The starting design was a nanobody of 119 residues, modelled against a largely helical site on a DUF6455 domain-containing protein from Shimia.

Target sequence: MPDIAKMKRHASLVDTAAARLGIDLEEQALSGALRFDEISDAVLKCMSCTNPDDCAHWLSRNEPVAESPPVYCRNKSLMRRLKEVPA

Starting nanobody: QVQLQESGGGLVQAGGSLRLSCAASGSSFYLLDAGWYRQAPGKLRELVAAILVYDTTMYADSVKGRFTISRDNAKNTVYLQMNSLKAEDTAVYYCNAAVLIDDEVGGYWGQGTQVTVSS

This is the structural model for those sequences.
């Protein structure tokens, strides 16, 4: 049985990181750009992160929209895809 | 592996209600995030409602207040209660779920169930 409390914590980190990059994950899911297996996978990847405290610190700063996630983020490829605007 | 089976579709008059069910079956799996998509002829498939493993829900604006998603984890089943149905709700409804097997996440789709709302 997966650790639901840890999943909730990391889902919050993923959502906040996306928001810091200008991405609304709920809107991406509703538009069809983001599938449920991608959401679940992103949370599990975040749960295996070796730098969660550093990520939380980065997210706690009240700063303008960032261009990229921290280099250690296991979800950086997903975030880059979602950040791109169709031509 | 895992199979998703939708049921509960059919023909209903505008203003009516239907309840869709999506039952997951298989060996040694855990149902994570799940939801319902719909596709009308000539249109793109759209997310209708989702329920995450920690019970957070999302709804398309077009169905808010009329549809309710829920889950019964003991039965590995996701439900969509559809009230105040409109002709615009006519579509094939597909269950989609993220499933955990041996620490890997896979995405699964049902075959779809037709919902037809007559005026």
């Amino acid at each position: 049985m997966p650790d639901i409390a840890k999943m909730k914590r990391h889902a919050s980190l993923v959502d906040t990181a996306a928001a810091r990059l200008g991405i609304d994950l709920e809107e991406q899911a509703l538009s069809g750009a983001l599938r449920f297996d991608e959401i679940s996978d992103a949370v599990l990847k975040c749960m295996s992160c070796t730098n969660p405290d550093d990520c939380a610190h980065w997210l706690s700063r009240n700063e303008p929209v960032a261009e990229s996630p921290p280099v250690y983020c296991r979800n950086k490829s997903l975030m880059r895809r979602l950040k791109e605007v169709p031509a | 592996q895992v199979q998703l089976q939708e049921s509960g579709g059919g023909l209903v008059q505008a203003g009516g209600s239907l309840r869709l069910s999506c039952a997951a079956s298989g060996s040694s799996f855990y149902l994570l995030d799940a939801g319902w998509y719909r596709q009308a002829p000539g249109k793109l498939r759209e997310l209708v409602a989702a329920i995450l493993v920690y019970d957070t829900t999302m709804y398309a604006d077009s169905v808010k207040g009329r549809f309710t998603i829920s889950r019964d984890n003991a039965k590995n089943t996701v439900y969509l209660q559809m009230n105040s149905l409109k002709a615009e709700d006519t579509a094939v409804y597909y269950c989609n779920a993220a499933v955990l097997i041996d620490d890997e996440v896979g995405g699964y789709w049902g075959q779809g169930t037709q919902v037809t709302v007559s005026s």

Residues are numbered sequentially along each chain, not by an antibody scheme. All structures were computed, and every change in binding reflects how a prediction rated the interface, not a measurement.

The nanobody gathered Y37 and L47 of its framework, A50 of CDR2 and N96 of CDR3 around target F36, with L47 also touching target A29 and L30. In CDR1, Y30 lay against target M1 and P2, and D33 hydrogen-bonded to target S40. In CDR2, V53 met target M7, Y54 rested on target K8 and A11, and M58 on target E26. CDR3 placed A98 against target D37, L100 against target P2, and V105 across target D37, S40 and L44. This design was the first lead, and each mutant was built on the current lead and compared with it.

The first mutant, Y54→F + G106→D, ranked about level with the starting design, which remained the lead. F54 covered target K8 and A11 just as the tyrosine had, suggesting that the hydroxyl contributed little. G106 had only grazed target D37, and the aspartate found no stable partner. Elsewhere, binder V105 picked up target D41 while binder V53 lost target M7.

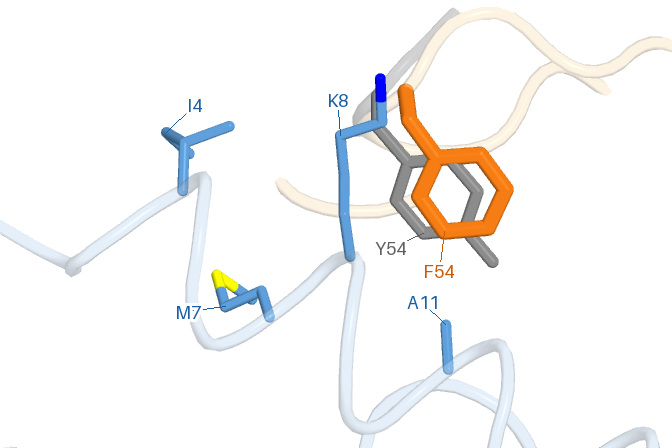
Y54→F beside target I4, M7, K8 and A11, with the old side chain in gray, the new one in orange and target residues in blue. Each close-up shows one of several predicted models, with close polar atoms joined by dashes; the text follows the consensus of the predictions, so the two can differ.

Y30→E + G35→W + Y54→E + V105→T was predicted to bind far more weakly. The model could not place this mutant reliably, so only the old contacts offer clues. Glutamates replaced the rings lying on target M1 and P2 and on target K8 and A11, and threonine added polarity beside target L44. Tryptophan may also have crowded target F36, which the tiny G35 only brushed.

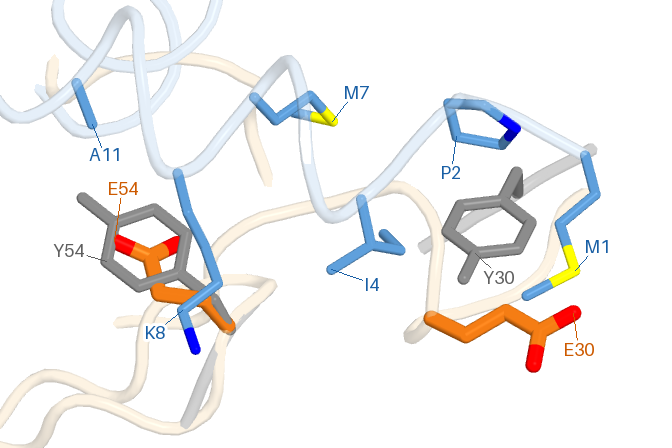
Y54→E and Y30→E, overlaid on the earlier pose, near target M1, P2, K8 and A11.

With L32→K + A34→P + Y54→E + Y59→L, predicted affinity decreased sharply, and no dependable binding position emerged. Binder L32 had lightly touched target P2, M7, S40 and L44, mostly nonpolar surroundings that may suit lysine poorly. Proline, which lacks a backbone NH, could have distorted the strand where A34 approached target F36. Binder Y59 had made only slight contact with target L30.

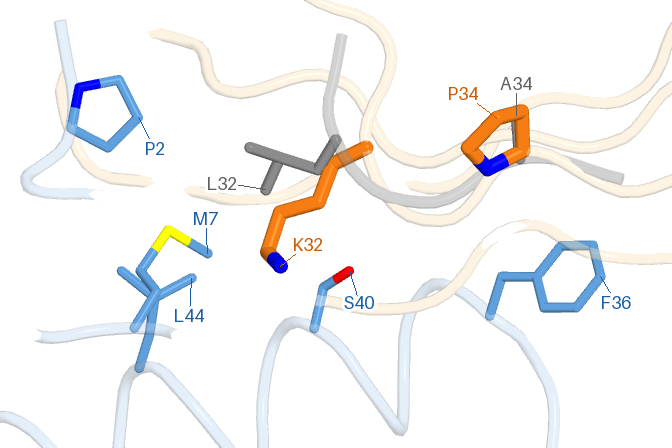
L32→K and A34→P, overlaid on the earlier pose, with target P2, M7, F36, S40 and L44.

The pair L32→R + G35→P scored below the current lead and left the complex uncertain. It again put a positive charge near target M7 and L44 and a proline near target F36. Either could have been responsible.

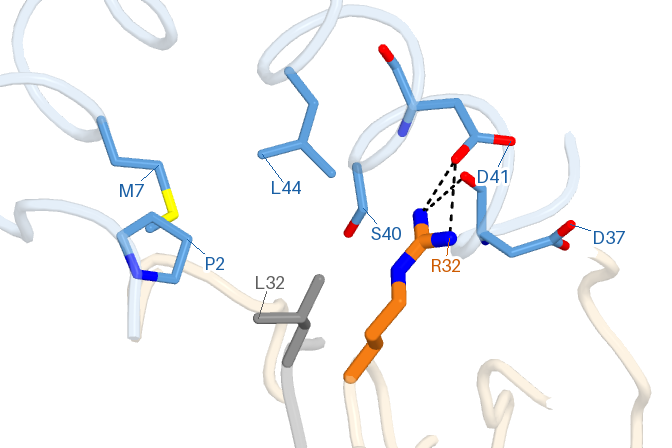
L32→R among target P2, M7, S40 and L44.

D33→W + Y54→Q ranked lower than the current lead, with no trustworthy model of the interface. Tryptophan cannot accept a hydrogen bond as the carboxylate of D33 can, so losing the link to target S40 was one plausible cost. Glutamine simultaneously replaced the ring on target K8 and A11.

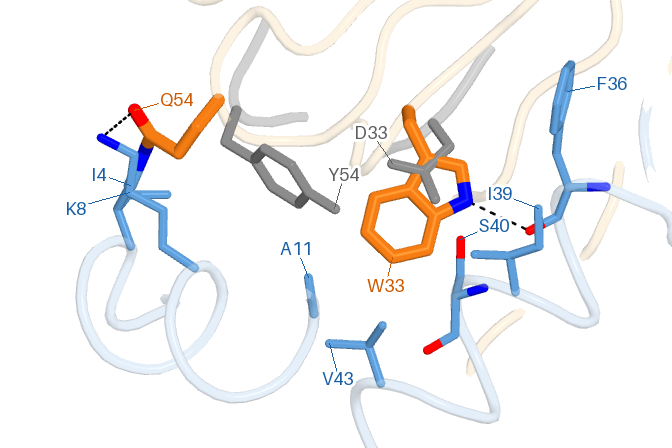
D33→W and Y54→Q with target K8, A11, F36 and S40.

Predicted affinity decreased for V53→K + A98→V + L100→I + G106→A, whose placement was also unresolved. Lysine brought a charge to where valine had met the nonpolar target M7. The other substitutions looked milder, but they added bulk near target D37 and moved the branch point of the side chain on target P2. Such changes can matter where a loop fits closely.

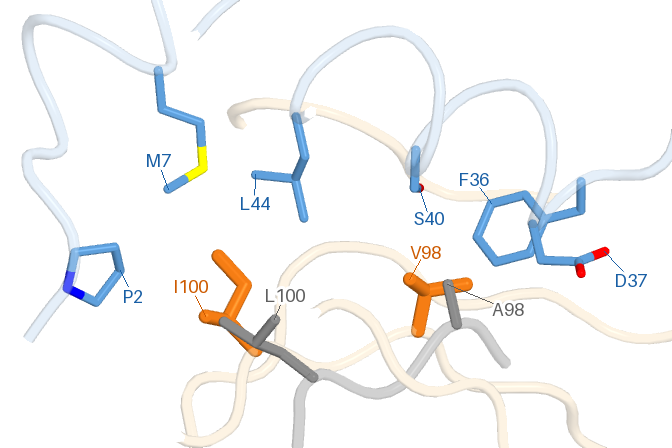
A98→V and L100→I near target P2, F36, D37 and S40.

G35→W + A98→E scored far below the current lead, and the model settled on no convincing arrangement. Both small residues had sat next to the same target helix, G35 by target F36 and A98 against target D37. Tryptophan may not have fitted, and glutamate would probably have been repelled by that aspartate.

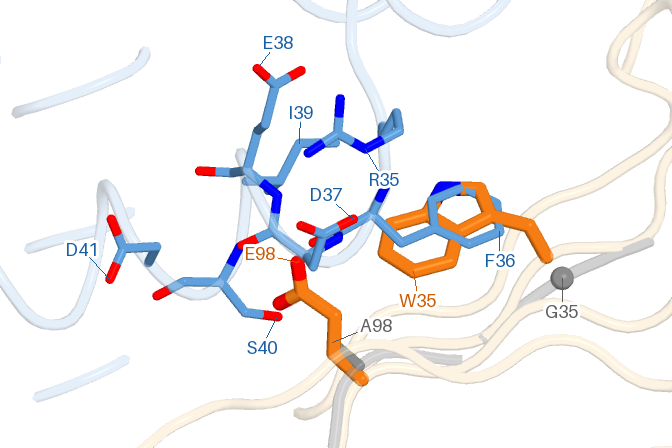
A98→E and G35→W, overlaid on the earlier pose, beside target F36, D37, S40 and D41.

The mutant Y30→I + G35→E + Y54→P + N96→S ranked much lower and could not be docked with confidence. It removed the rings from target P2 and K8 and altered two neighbours of target F36, shortening N96 and introducing a charge at position 35. Burying a carboxylate against a phenyl ring is generally costly, though the blame here cannot be apportioned.

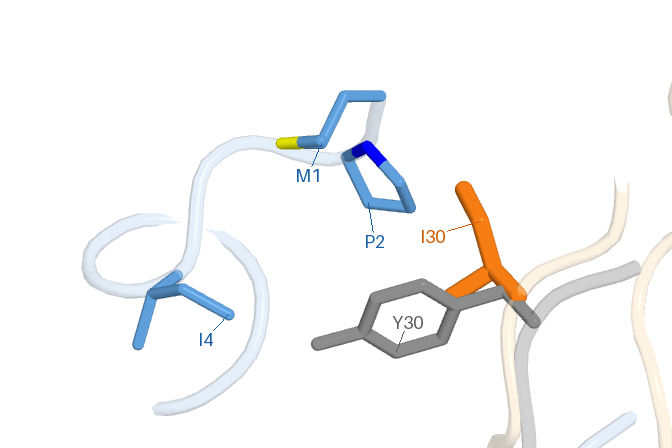
Y30→I next to target M1, P2 and I4.

For G35→Y + L100→V, predicted affinity fell steeply, again without a reliable structure. Valine might have fallen short of target P2, which leucine had reached. Still, every mutant so far that replaced binder G35 had ranked lower, hinting that target F36 needed the space left by a residue with no side chain.

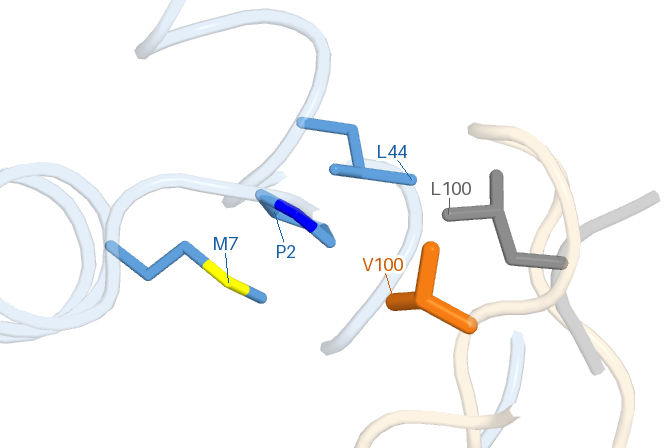
L100→V with target P2, M7 and L44.

Y30→K + Y59→Q + N96→W + L100→I was predicted to bind much more weakly, and its orientation was unclear. It changed both binder residues resting on target P2, along with the tyrosine near target L30. It also put tryptophan where N96 already touched target F36, possibly overfilling that pocket.

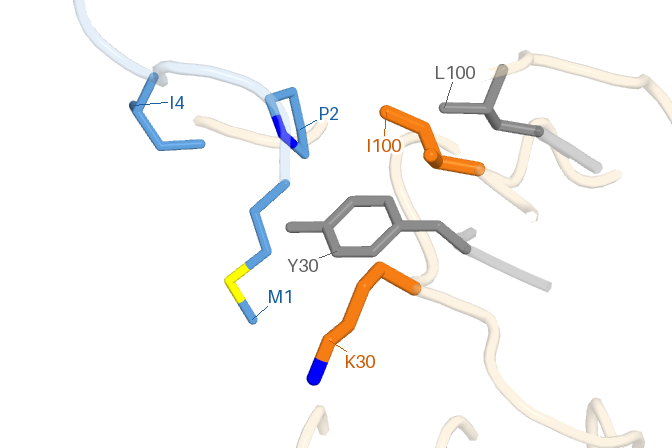
Y30→K and L100→I near target M1, P2 and I4.

V53→I + M58→F was predicted to bind more tightly and became the current lead. M58 had touched only target E26, whereas F58 spread across target E26, A29 and L30. A flat, rigid ring can cover both nonpolar side chains and the hydrocarbon stem of a glutamate. I53 made less contact with target M7 than valine had, so the contacts pointed to F58 as the likelier source of the gain, although the two were not tested separately.

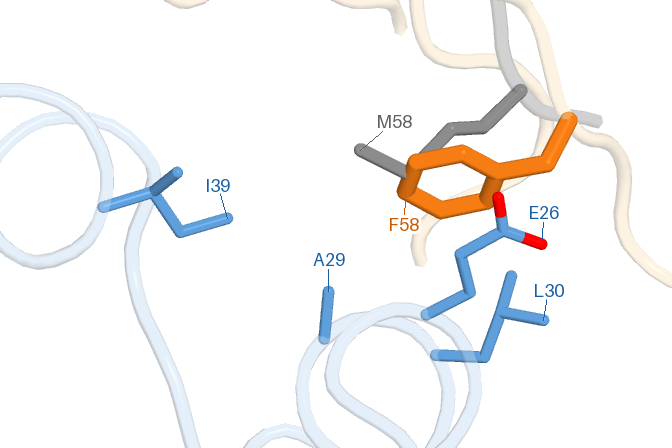
M58→F against target E26, A29 and L30.

Built on this lead, Y30→T + G35→I ranked far lower and yielded no credible complex. Threonine offered less surface for target M1 and P2, while isoleucine put a branched side chain beside target F36, consistent with the suspected crowding there.

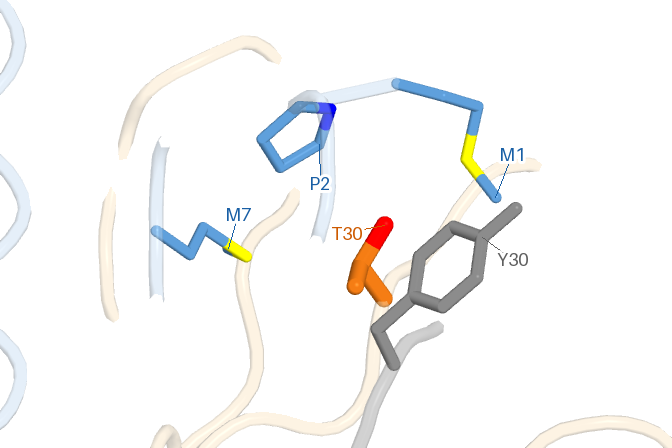
Y30→T near target M1, P2 and M7.

Predicted affinity dropped greatly with Y30→E + L32→P + D33→Q + V105→I. E30 only skimmed target M1, and P32 gave up the contacts that leucine made with target M7 and S40 in the current lead. Q33 kept the hydrogen bond to target S40 and added one to the backbone of target F36. I105 retained target L44 but not target D37 or S40, while binder L52 and Y54 gained target I39 and V43, respectively. The nanobody seemed to have shifted, and the extra hydrogen bond evidently did not make up for the lost packing.

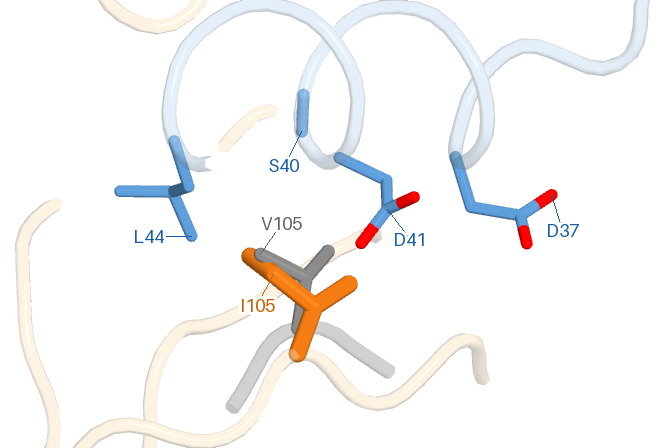
V105→I with target D37, S40, D41 and L44.

F58→M + D103→G scored below the current lead. Methionine again reached only target E26, giving up target A29 and L30. Binder position 103 had marginal contact with target L44 both before and after, so the missing ring was the more visible explanation, though glycine could also have loosened CDR3.

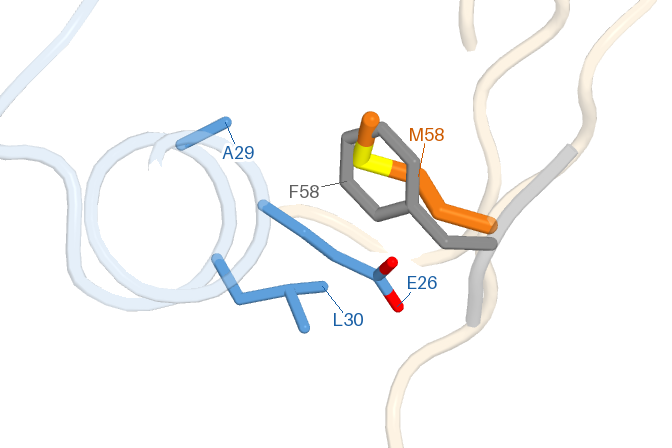
F58→M beside target E26, A29 and L30.

Y30→H + F58→M was predicted to bind more weakly than the current lead. Histidine preserved the tyrosine's contacts with target M1 and P2, while M58 once more lost target A29 and L30. Seeing the same loss alongside a different second substitution strengthened the case for phenylalanine at binder position 58.

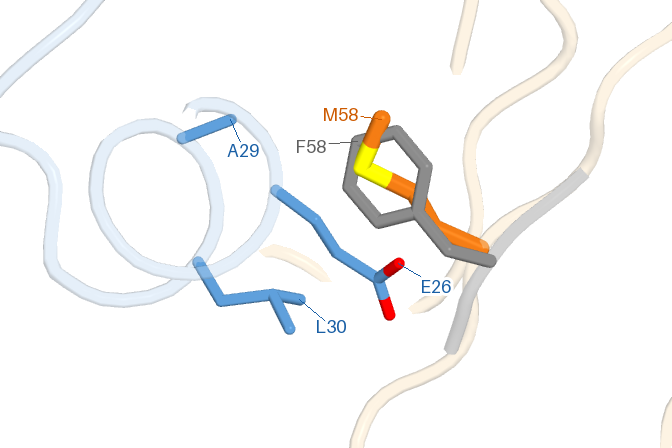
F58→M with target E26, A29 and L30.

With Y54→D + A98→S + V105→I + G107→S, predicted affinity increased, and this mutant took over as the current lead. S98 kept the alanine's contacts with target F36 and D37 and added a hydrogen bond to target S40, a polar gain for little extra bulk. I105 covered target D37, S40 and L44, as valine had, and extended to target D41. S107 rested against target D37, which glycine had scarcely reached.

In the preceding lead, Y54 had lain on target I4 and K8; D54 lay on target K8 and A11. Its charge might complement the lysine, but no salt bridge was seen, and the mutants carrying glutamate there had fared poorly. Binder Y59 gained a backbone hydrogen bond to target E26, F58 traded target L30 for L25, and binder L32 lost target S40. No single substitution could be credited, particularly as I105 had also appeared in a much lower-ranked mutant.

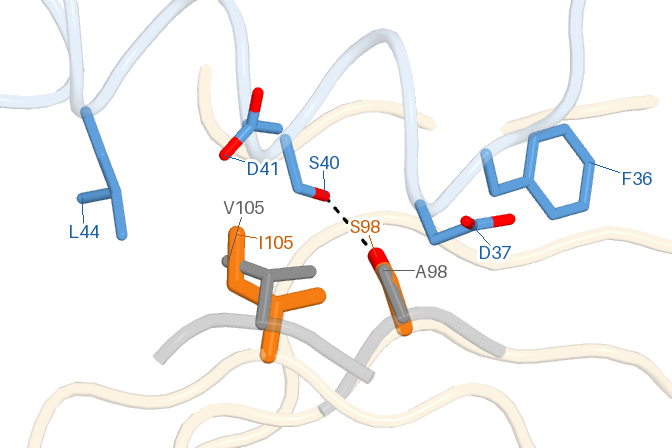
V105→I and A98→S along target F36, D37, S40, D41 and L44.

A34→F + G35→L + D54→Y + S98→N ranked far below the new lead. L35 pressed on target F36 and binder L52 and F58 gained contact with it, but binder D33, Y37 and position 98 all lost it. This suggested that filling the gap at position 35 had displaced the target ring. N98 kept target D37 but lacked the hydrogen bond to target S40, and F34 had no lasting target contact. Y54 met target K8 and A11 as the aspartate had, while target M7 passed from binder L32 to I53.

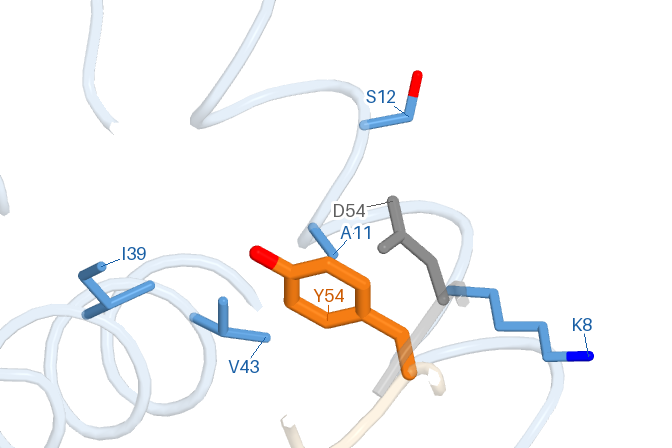
D54→Y near target K8, A11, S12, I39 and V43.

Y30→I + D33→S + F58→R + I105→Y was predicted to bind far more weakly, and the model found no assured fit. In the current lead, Y30 lay on target P2 and I4, D33 bonded to target S40, and F58 covered target L25, E26 and A29. Serine may have been too short to keep that bond, and arginine, although opposite in charge to target E26, may have suited the nonpolar neighbours poorly. Tyrosine was also much bulkier than the isoleucine beside target L44.

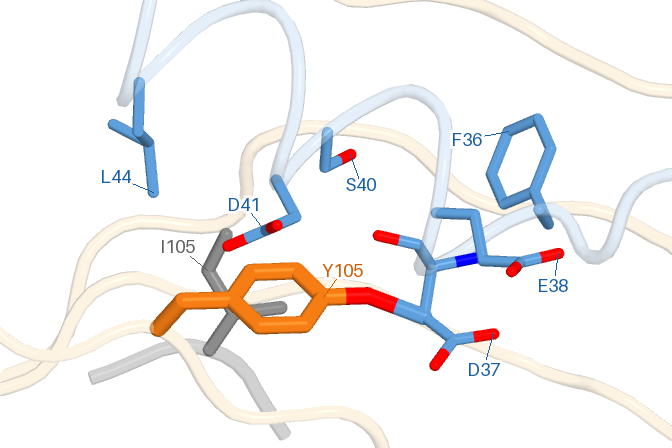
I105→Y with target D37, S40, D41 and L44.

F58→Y + Y59→H + I105→R + S107→G scored far below the current lead, with no well-defined binding mode. Arginine might seem a natural partner for target D37 and D41, but it replaced a compact side chain that also packed against target L44. Glycine removed the serine touching target D37, and the other two substitutions altered the residues at target E26. Which change mattered most remained unknown.

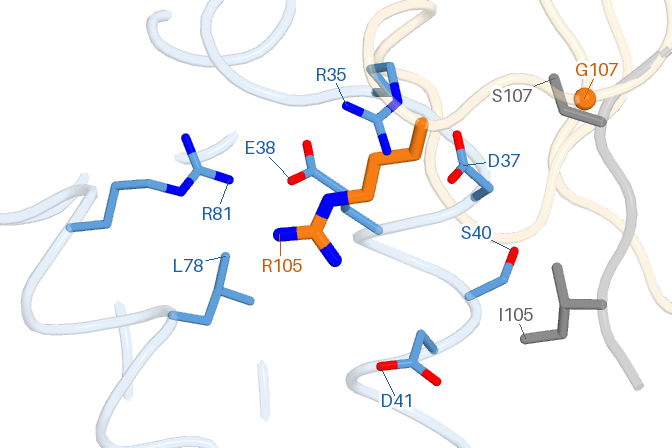
I105→R and S107→G, overlaid on the earlier pose, near target D37, E38, S40 and D41.

The best design overall carried V53→I + Y54→D + M58→F + A98→S + V105→I + G107→S. It ranked far higher than the starting nanobody, although its predicted interface was only moderately confident.

Final nanobody: QVQLQESGGGLVQAGGSLRLSCAASGSSFYLLDAGWYRQAPGKLRELVAAILIDDTTFYADSVKGRFTISRDNAKNTVYLQMNSLKAEDTAVYYCNASVLIDDEIGSYWGQGTQVTVSS

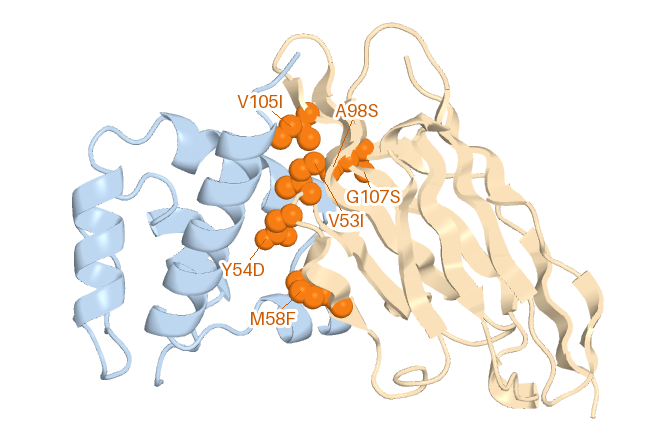
The whole final complex, with the target in pale blue, the binder in pale orange and side chains that differ from the start as orange spheres.

The predictions favored a binder that enclosed target F36 without crowding it, using D33, Y37, L47, A50, N96 and S98 and keeping glycine at position 35. Along the same target helix, they favored compact polar side chains, D33 and S98, to hydrogen-bond with target S40, a small S107 against target D37, and a branched nonpolar I105 reaching target L44. The patch around target L25, E26 and A29 appeared to prefer phenylalanine to methionine at binder position 58. Near the target's N-terminus, the best design kept nonpolar packing from Y30, L32 and L100, while binder position 54 had no clear requirement, with tyrosine, phenylalanine and aspartate all accommodated.

The predictions disfavored mutants with any side chain at binder position 35, prolines in or beside CDR1, residues larger than serine at position 98, or charges in place of the nonpolar residues at positions 30, 32, 53, 58 and 105. Because substitutions always came in groups, these preferences remained inferences from computed complexes.